A nanobody against a DUF2750 domain-containing protein

The nanobody covered a surface of helices and neighbouring loops on a DUF2750 domain-containing protein from Pseudomonadota, where hydrophobic side chains lay among charged and polar ones. All structures and outcomes here were predicted by computer, and none came from an experiment.

Target: MIVNQKQLEAVFALPERKKFEYFIKKVADQEQAWGLYCEGWAMAGTNDGRQVLLLWPAREFAEVCRSAQWERFEPRSISVYDLINNVIPVIKTEGNLIGVLYGPDGRGVIPAFSDFEAALDYELGKF

Starting nanobody: EVQLVESGGGLVQTGGSLRLSCTASGSISKFFLMGWYRQVPGTQYELVAGIFKSGIPLYEDSVKGRFTISRDNAKNTLYLQMNSLKPEDTGMYYCAGLDLSESKNSWGQGTQVTVSS

Residues were numbered sequentially along each chain, without an antibody scheme. At the start, CDR1 and CDR3 lay against target Gln5 and Val64, CDR2 met Glu9, Phe12 and Pro104, and the framework reached Asp105 and Arg107. Each mutant was made from the running best, initially this design.

Mutant 1. Ser54Asn replaced a CDR2 serine that hydrogen-bonded to target Glu9 through both backbone and side chain. With Ser54Asn in place, the binder was predicted to underperform the running best. No reliable pose emerged; the longer amide may have fitted poorly beside the carboxylate.

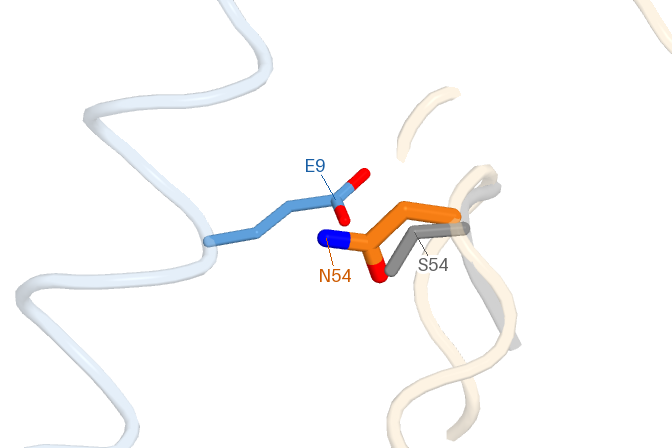
Ser54Asn beside target Glu9, overlaid on the earlier pose, with the old side chain gray, the new one orange and target residues blue. Dashes in these pictures mark polar contacts in a single prediction; the discussion ignores those that don't recur across predictions.

Mutant 2. Phe52Leu removed a CDR2 ring that rested on target Glu9 and Phe12. In this mutant, the binder's modelled hold on the target was weaker. Its placement was uncertain, perhaps because leucine lacked the ring's broad packing face.

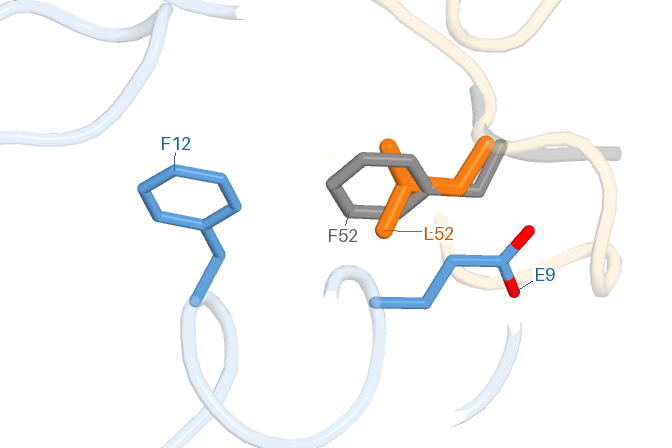
Phe52Leu near target Glu9 and Phe12, overlaid on the earlier pose.

Mutant 3. Phe52Tyr added a hydroxyl to the same ring, while Leu58Phe enlarged a CDR2 residue touching target Pro104. Predicted binding surpassed that of the running best, and both replacements were carried forward. Tyr52 kept the contact with target Glu9 but not Phe12, and Phe58 spanned Pro104 and Asp105. In the framework, Trp107 gained target Ala68 and Leu47 lost Pro104. Wider coverage of the target loop may have helped, though neither replacement was tested alone.

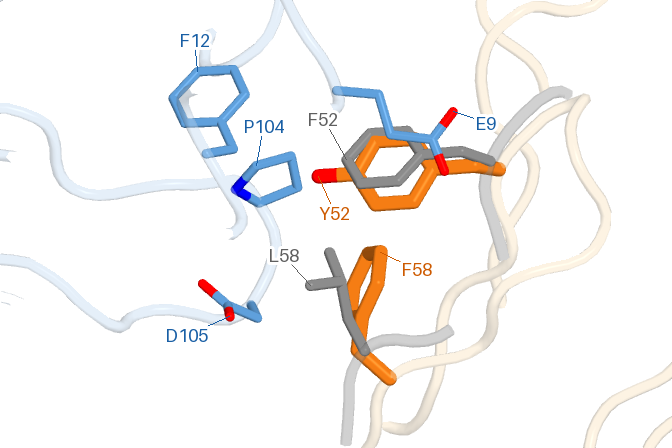
Phe52Tyr and Leu58Phe with target Glu9, Phe12, Pro104 and Asp105.

Mutant 4. Tyr52Leu replaced the new tyrosine lying against target Glu9. Carrying it, the nanobody was expected to be a much weaker binder than the running best. Leucine again gave no dependable pose, suggesting that this position needed an aromatic ring.

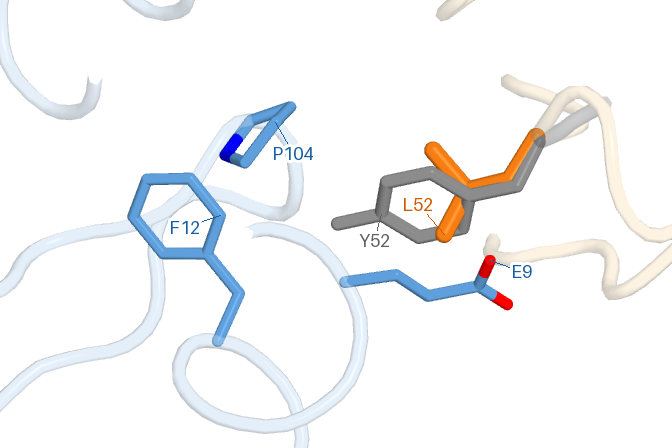
Tyr52Leu near target Glu9, Phe12 and Pro104, overlaid on the earlier pose.

Mutant 5. Tyr52Asn changed the ring beside target Glu9, and Leu98Tyr changed a CDR3 leucine touching target Val64. With both in place, the binder was predicted to fall far short of the running best. It could not be placed with confidence. Losing the ring at 52 was a plausible cause, given the leucine mutants.

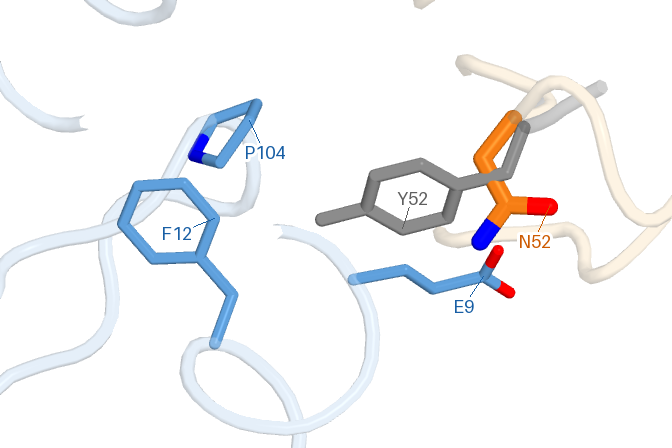
Tyr52Asn near target Glu9, Phe12 and Pro104, overlaid on the earlier pose.

Mutant 6. Phe58His altered the ring covering target Pro104 and Asp105. In this mutant, the computed hold on the target was much weaker. No convincing pose was found; the smaller, more polar histidine probably made a poorer partner for proline.

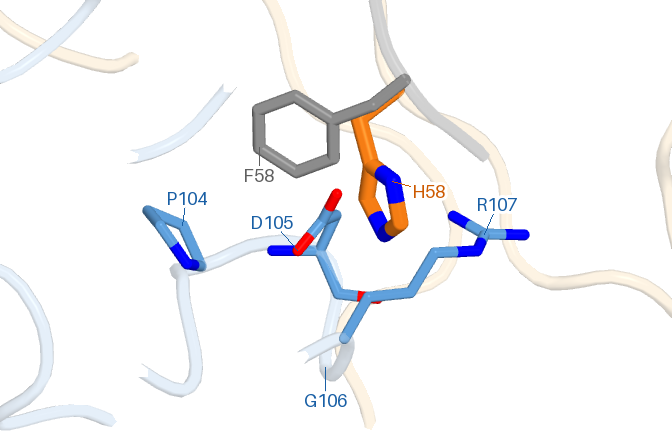
Phe58His beside target Pro104 to Arg107, overlaid on the earlier pose.

Mutant 7. Leu98Tyr and Ser103Arg changed CDR3, where the leucine touched target Val64 and the serine's backbone hydrogen-bonded to Arg66. Predicted binding far surpassed that of the running best, and both were kept. Tyr98 hydrogen-bonded to target Arg66 and to the backbone and side chain of Glu63, while resting on Val64 and Ser67. Arg103 kept the backbone bond and formed salt bridges with target Glu63 and Glu74, despite the nearby positive charges of Arg59 and Arg66. Binder Leu100 gained packing against target Glu63 and Val64, while binder Trp107 lost Glu71. The longer side chains seemed to reach polar partners that their predecessors had missed.

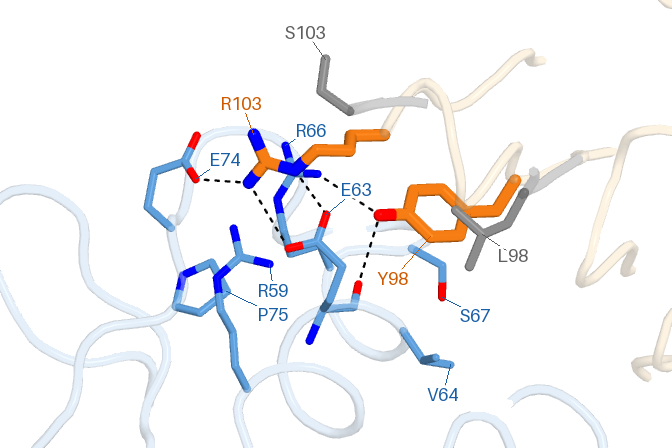
Leu98Tyr and Ser103Arg with target Arg59, Glu63, Val64, Arg66, Ser67 and Glu74.

Mutant 8. Phe32Gln replaced a CDR1 ring nestled among target Gln5, Leu8, Glu9 and Val64. Carrying it, the nanobody was expected to bind far more weakly than the running best. It adopted a different pose, with Gln32 only grazing target Ser114 and Ala118. The hydrophobic ring had probably anchored the original arrangement.

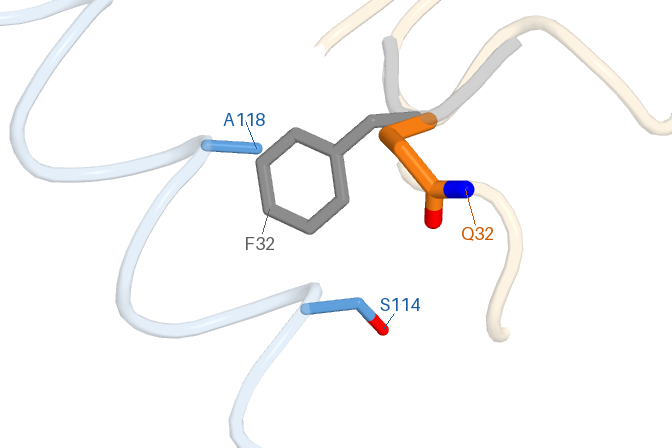
Phe32Gln near target Ser114 and Ala118, with the old binder overlaid on the new pose.

Mutant 9. Tyr52Phe and Arg103Ser restored starting residues where the tyrosine now touched target Glu9 and Pro104 and the arginine paired with Glu63 and Glu74. With these in place, the binder was predicted to underperform the running best by a wide margin. Phe52 retained both contacts, whereas Ser103 hydrogen-bonded to target Glu63 and Arg66 without salt bridges. That pointed to the lost arginine, without isolating it.

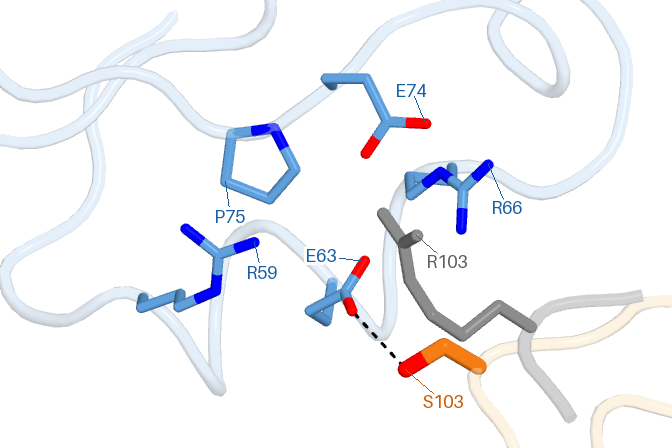
Arg103Ser with target Arg59, Glu63, Arg66 and Glu74.

Mutant 10. Leu33Phe enlarged a CDR1 residue on target Pro104, and Tyr52Val shortened the side chain touching Glu9 and Pro104. In this mutant, the modelled hold was far weaker. The pose was unreliable, leaving crowding at 33 and ring loss at 52 as possible explanations.

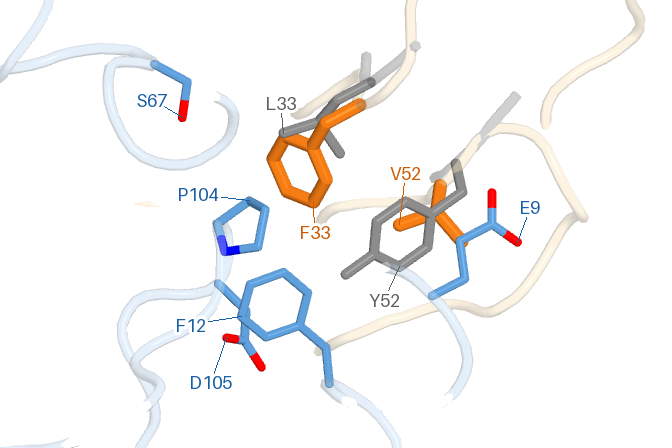
Leu33Phe and Tyr52Val with target Glu9, Phe12, Ser67 and Pro104.

Mutant 11. Lys53Ser changed a CDR2 lysine that by then only brushed target Gln5 and Glu9, and Tyr98Val removed the tyrosine bonded to Glu63 and Arg66. Computed binding trailed far behind that of the running best. Ser53 skimmed target Gln5, Val98 made no consistent contact, and binder Tyr59 lost its backbone bond to target Arg107. Loss of the Tyr98 network was the likelier cause.

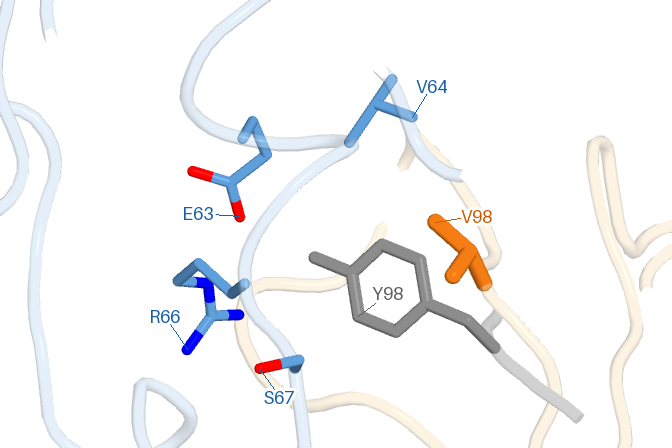
Tyr98Val with target Glu63, Val64, Arg66 and Ser67.

Mutant 12. Phe32Leu replaced the ring against target Leu8 and Val64, and Arg103Trp replaced the charge paired with Glu63 and Glu74. Carrying both, the nanobody was predicted to be a much weaker binder than the running best. No trustworthy pose resulted; reduced packing, lost salt bridges or both could have been responsible.

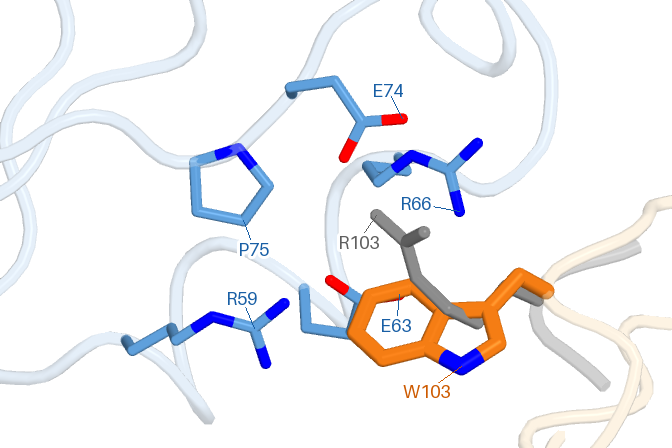
Arg103Trp near target Glu63, Arg66 and Glu74, overlaid on the earlier pose.

Mutant 13. Asn105Arg changed a CDR3 asparagine that touched target Ser67 and hydrogen-bonded to Glu71 and the backbone of Ala68. With it in place, the modelled binder appeared to fall well below the running best. Its position was unresolved. Despite the nearby glutamate, arginine was perhaps too long to reproduce the compact amide's bonds.

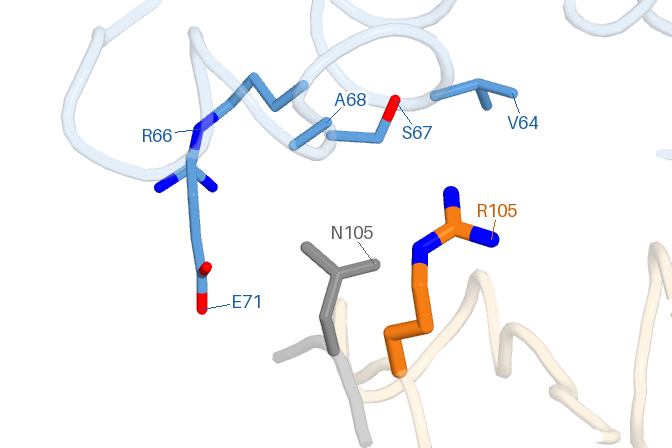
Asn105Arg with target Arg66, Ser67, Ala68 and Glu71.

Mutant 14. Leu33Met altered the leucine on target Pro104, and Arg103Asp reversed the charge facing Glu63 and Glu74. In this mutant, the predicted hold was much weaker. No pose was well supported. Repulsion between aspartate and the glutamates seemed likely, although the methionine may also have contributed.

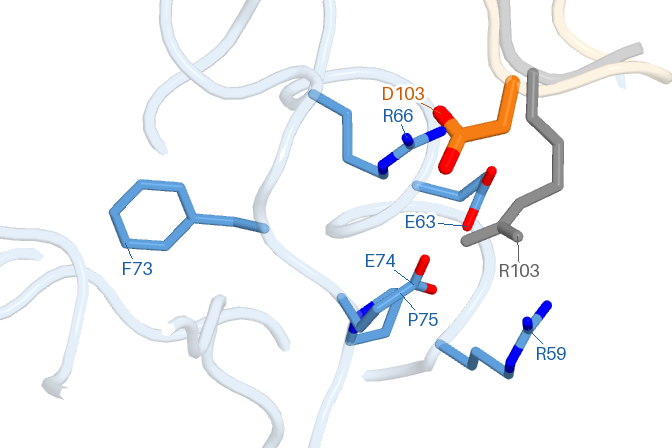
Arg103Asp near target Arg59, Glu63, Arg66 and Glu74, overlaid on the earlier pose.

Mutant 15. Ile56Thr replaced a CDR2 isoleucine in glancing contact with target Glu9. Computed binding surpassed that of the running best, and the replacement was retained. Thr56 hydrogen-bonded to target Glu9, while binder Phe32 lost its contact with that residue. A small hydroxyl-bearing side chain probably suited the carboxylate better than a hydrocarbon did.

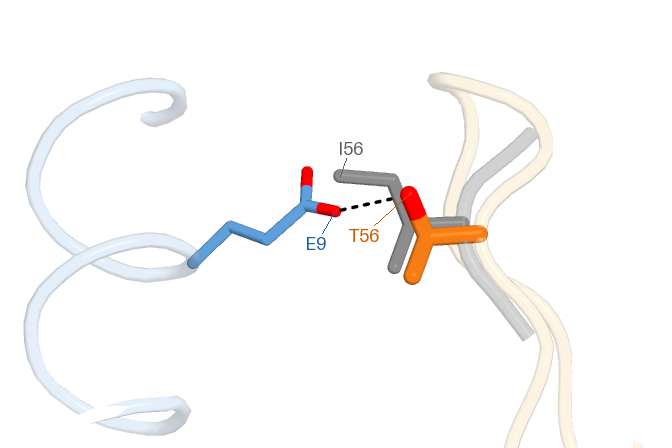
Ile56Thr with target Glu9.

Mutant 16. Arg103Glu put an acid in place of the arginine bridging target Glu63 and Glu74. Carrying it, the nanobody was expected to be a weaker binder than the running best. Glu103 formed a salt bridge with target Arg59 but sat near the like charge of Glu63, and binder Tyr98 lost its bonds to Arg66 and the Glu63 backbone. The new pairing apparently did not make up for these losses.

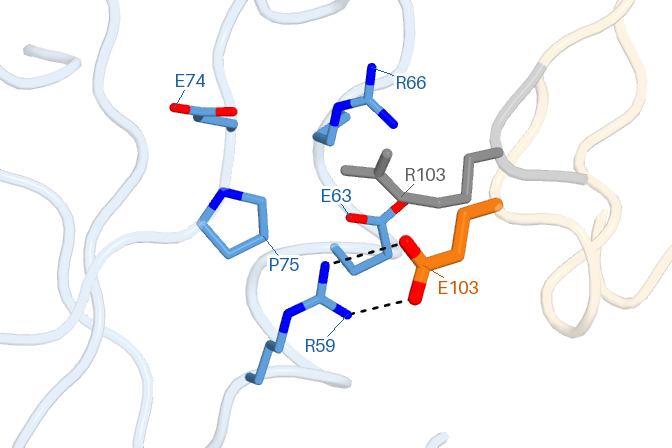
Arg103Glu with target Arg59, Glu63, Arg66 and Glu74.

Mutant 17. Tyr52Phe removed the hydroxyl from the ring on target Glu9, and Tyr98His shortened the residue bonded to Glu63 and Arg66. With both in place, the binder was predicted to underperform the running best greatly. Phe52 touched target Glu9 and Pro104, but His98 reached only Glu63, and binder Arg103 lost its salt bridge to that glutamate. The thinner CDR3 network seemed the more probable cause.

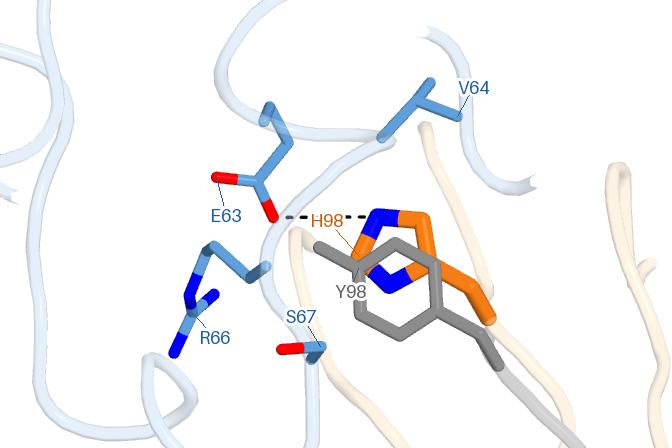
Tyr98His with target Glu63, Val64, Arg66 and Ser67.

Mutant 18. Ser54Leu replaced the serine bonded to target Glu9, and Leu100Phe enlarged a CDR3 residue touching Gln5, Glu63 and Val64. In this mutant, the computed hold was far weaker. Leu54 lay against target Lys6 and Glu9 without a hydrogen bond, Phe100 met target Gln5, Leu8, Glu60 and Val64, and binder Tyr98 lost contact with Val64. Either the missing bond or disturbed CDR3 packing may have outweighed the added contacts.

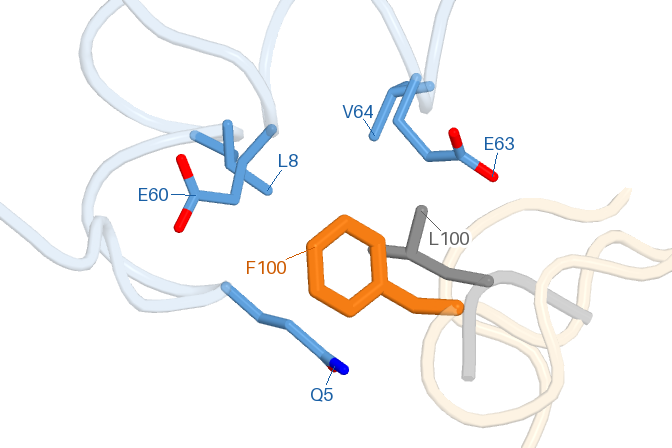
Leu100Phe with target Gln5, Leu8, Glu60, Glu63 and Val64.

The overall best was mutant 15, carrying Phe52Tyr, Ile56Thr, Leu58Phe, Leu98Tyr and Ser103Arg. It was predicted to bind far better than the starting nanobody, and its interface was modelled with moderate confidence.

Final nanobody: EVQLVESGGGLVQTGGSLRLSCTASGSISKFFLMGWYRQVPGTQYELVAGIYKSGTPFYEDSVKGRFTISRDNAKNTLYLQMNSLKPEDTGMYYCAGYDLSERKNSWGQGTQVTVSS

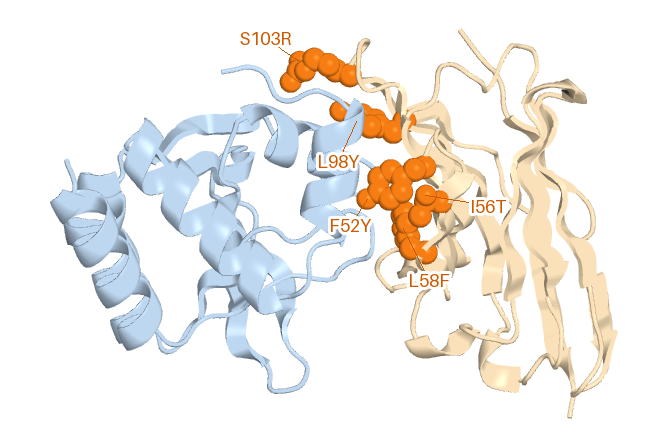
The final complex, with the target pale blue, the binder pale orange and side chains that differ from the start as orange spheres.

In CDR1 and CDR2, the predictions favored aromatic rings: Phe32 against target Gln5 and Val64, Tyr52 against Glu9, and Phe58 over Pro104 and Asp105. They also favored small hydroxyl-bearing residues, binder Ser54 and Thr56, as hydrogen-bond donors to target Glu9. In CDR3, they favored Tyr98 reaching target Glu63 and Arg66, a positive Arg103 pairing with Glu63 and Glu74, and a compact Asn105 beside Ala68 and Glu71.

Single replacements in the binder argued against glutamine at 32, leucine at 52, asparagine at 54, histidine at 58, glutamate at 103 and arginine at 105. Shortening Tyr98 or enlarging Leu33 or Leu100 was also disfavored in the predictions, though those changes were only seen alongside other replacements.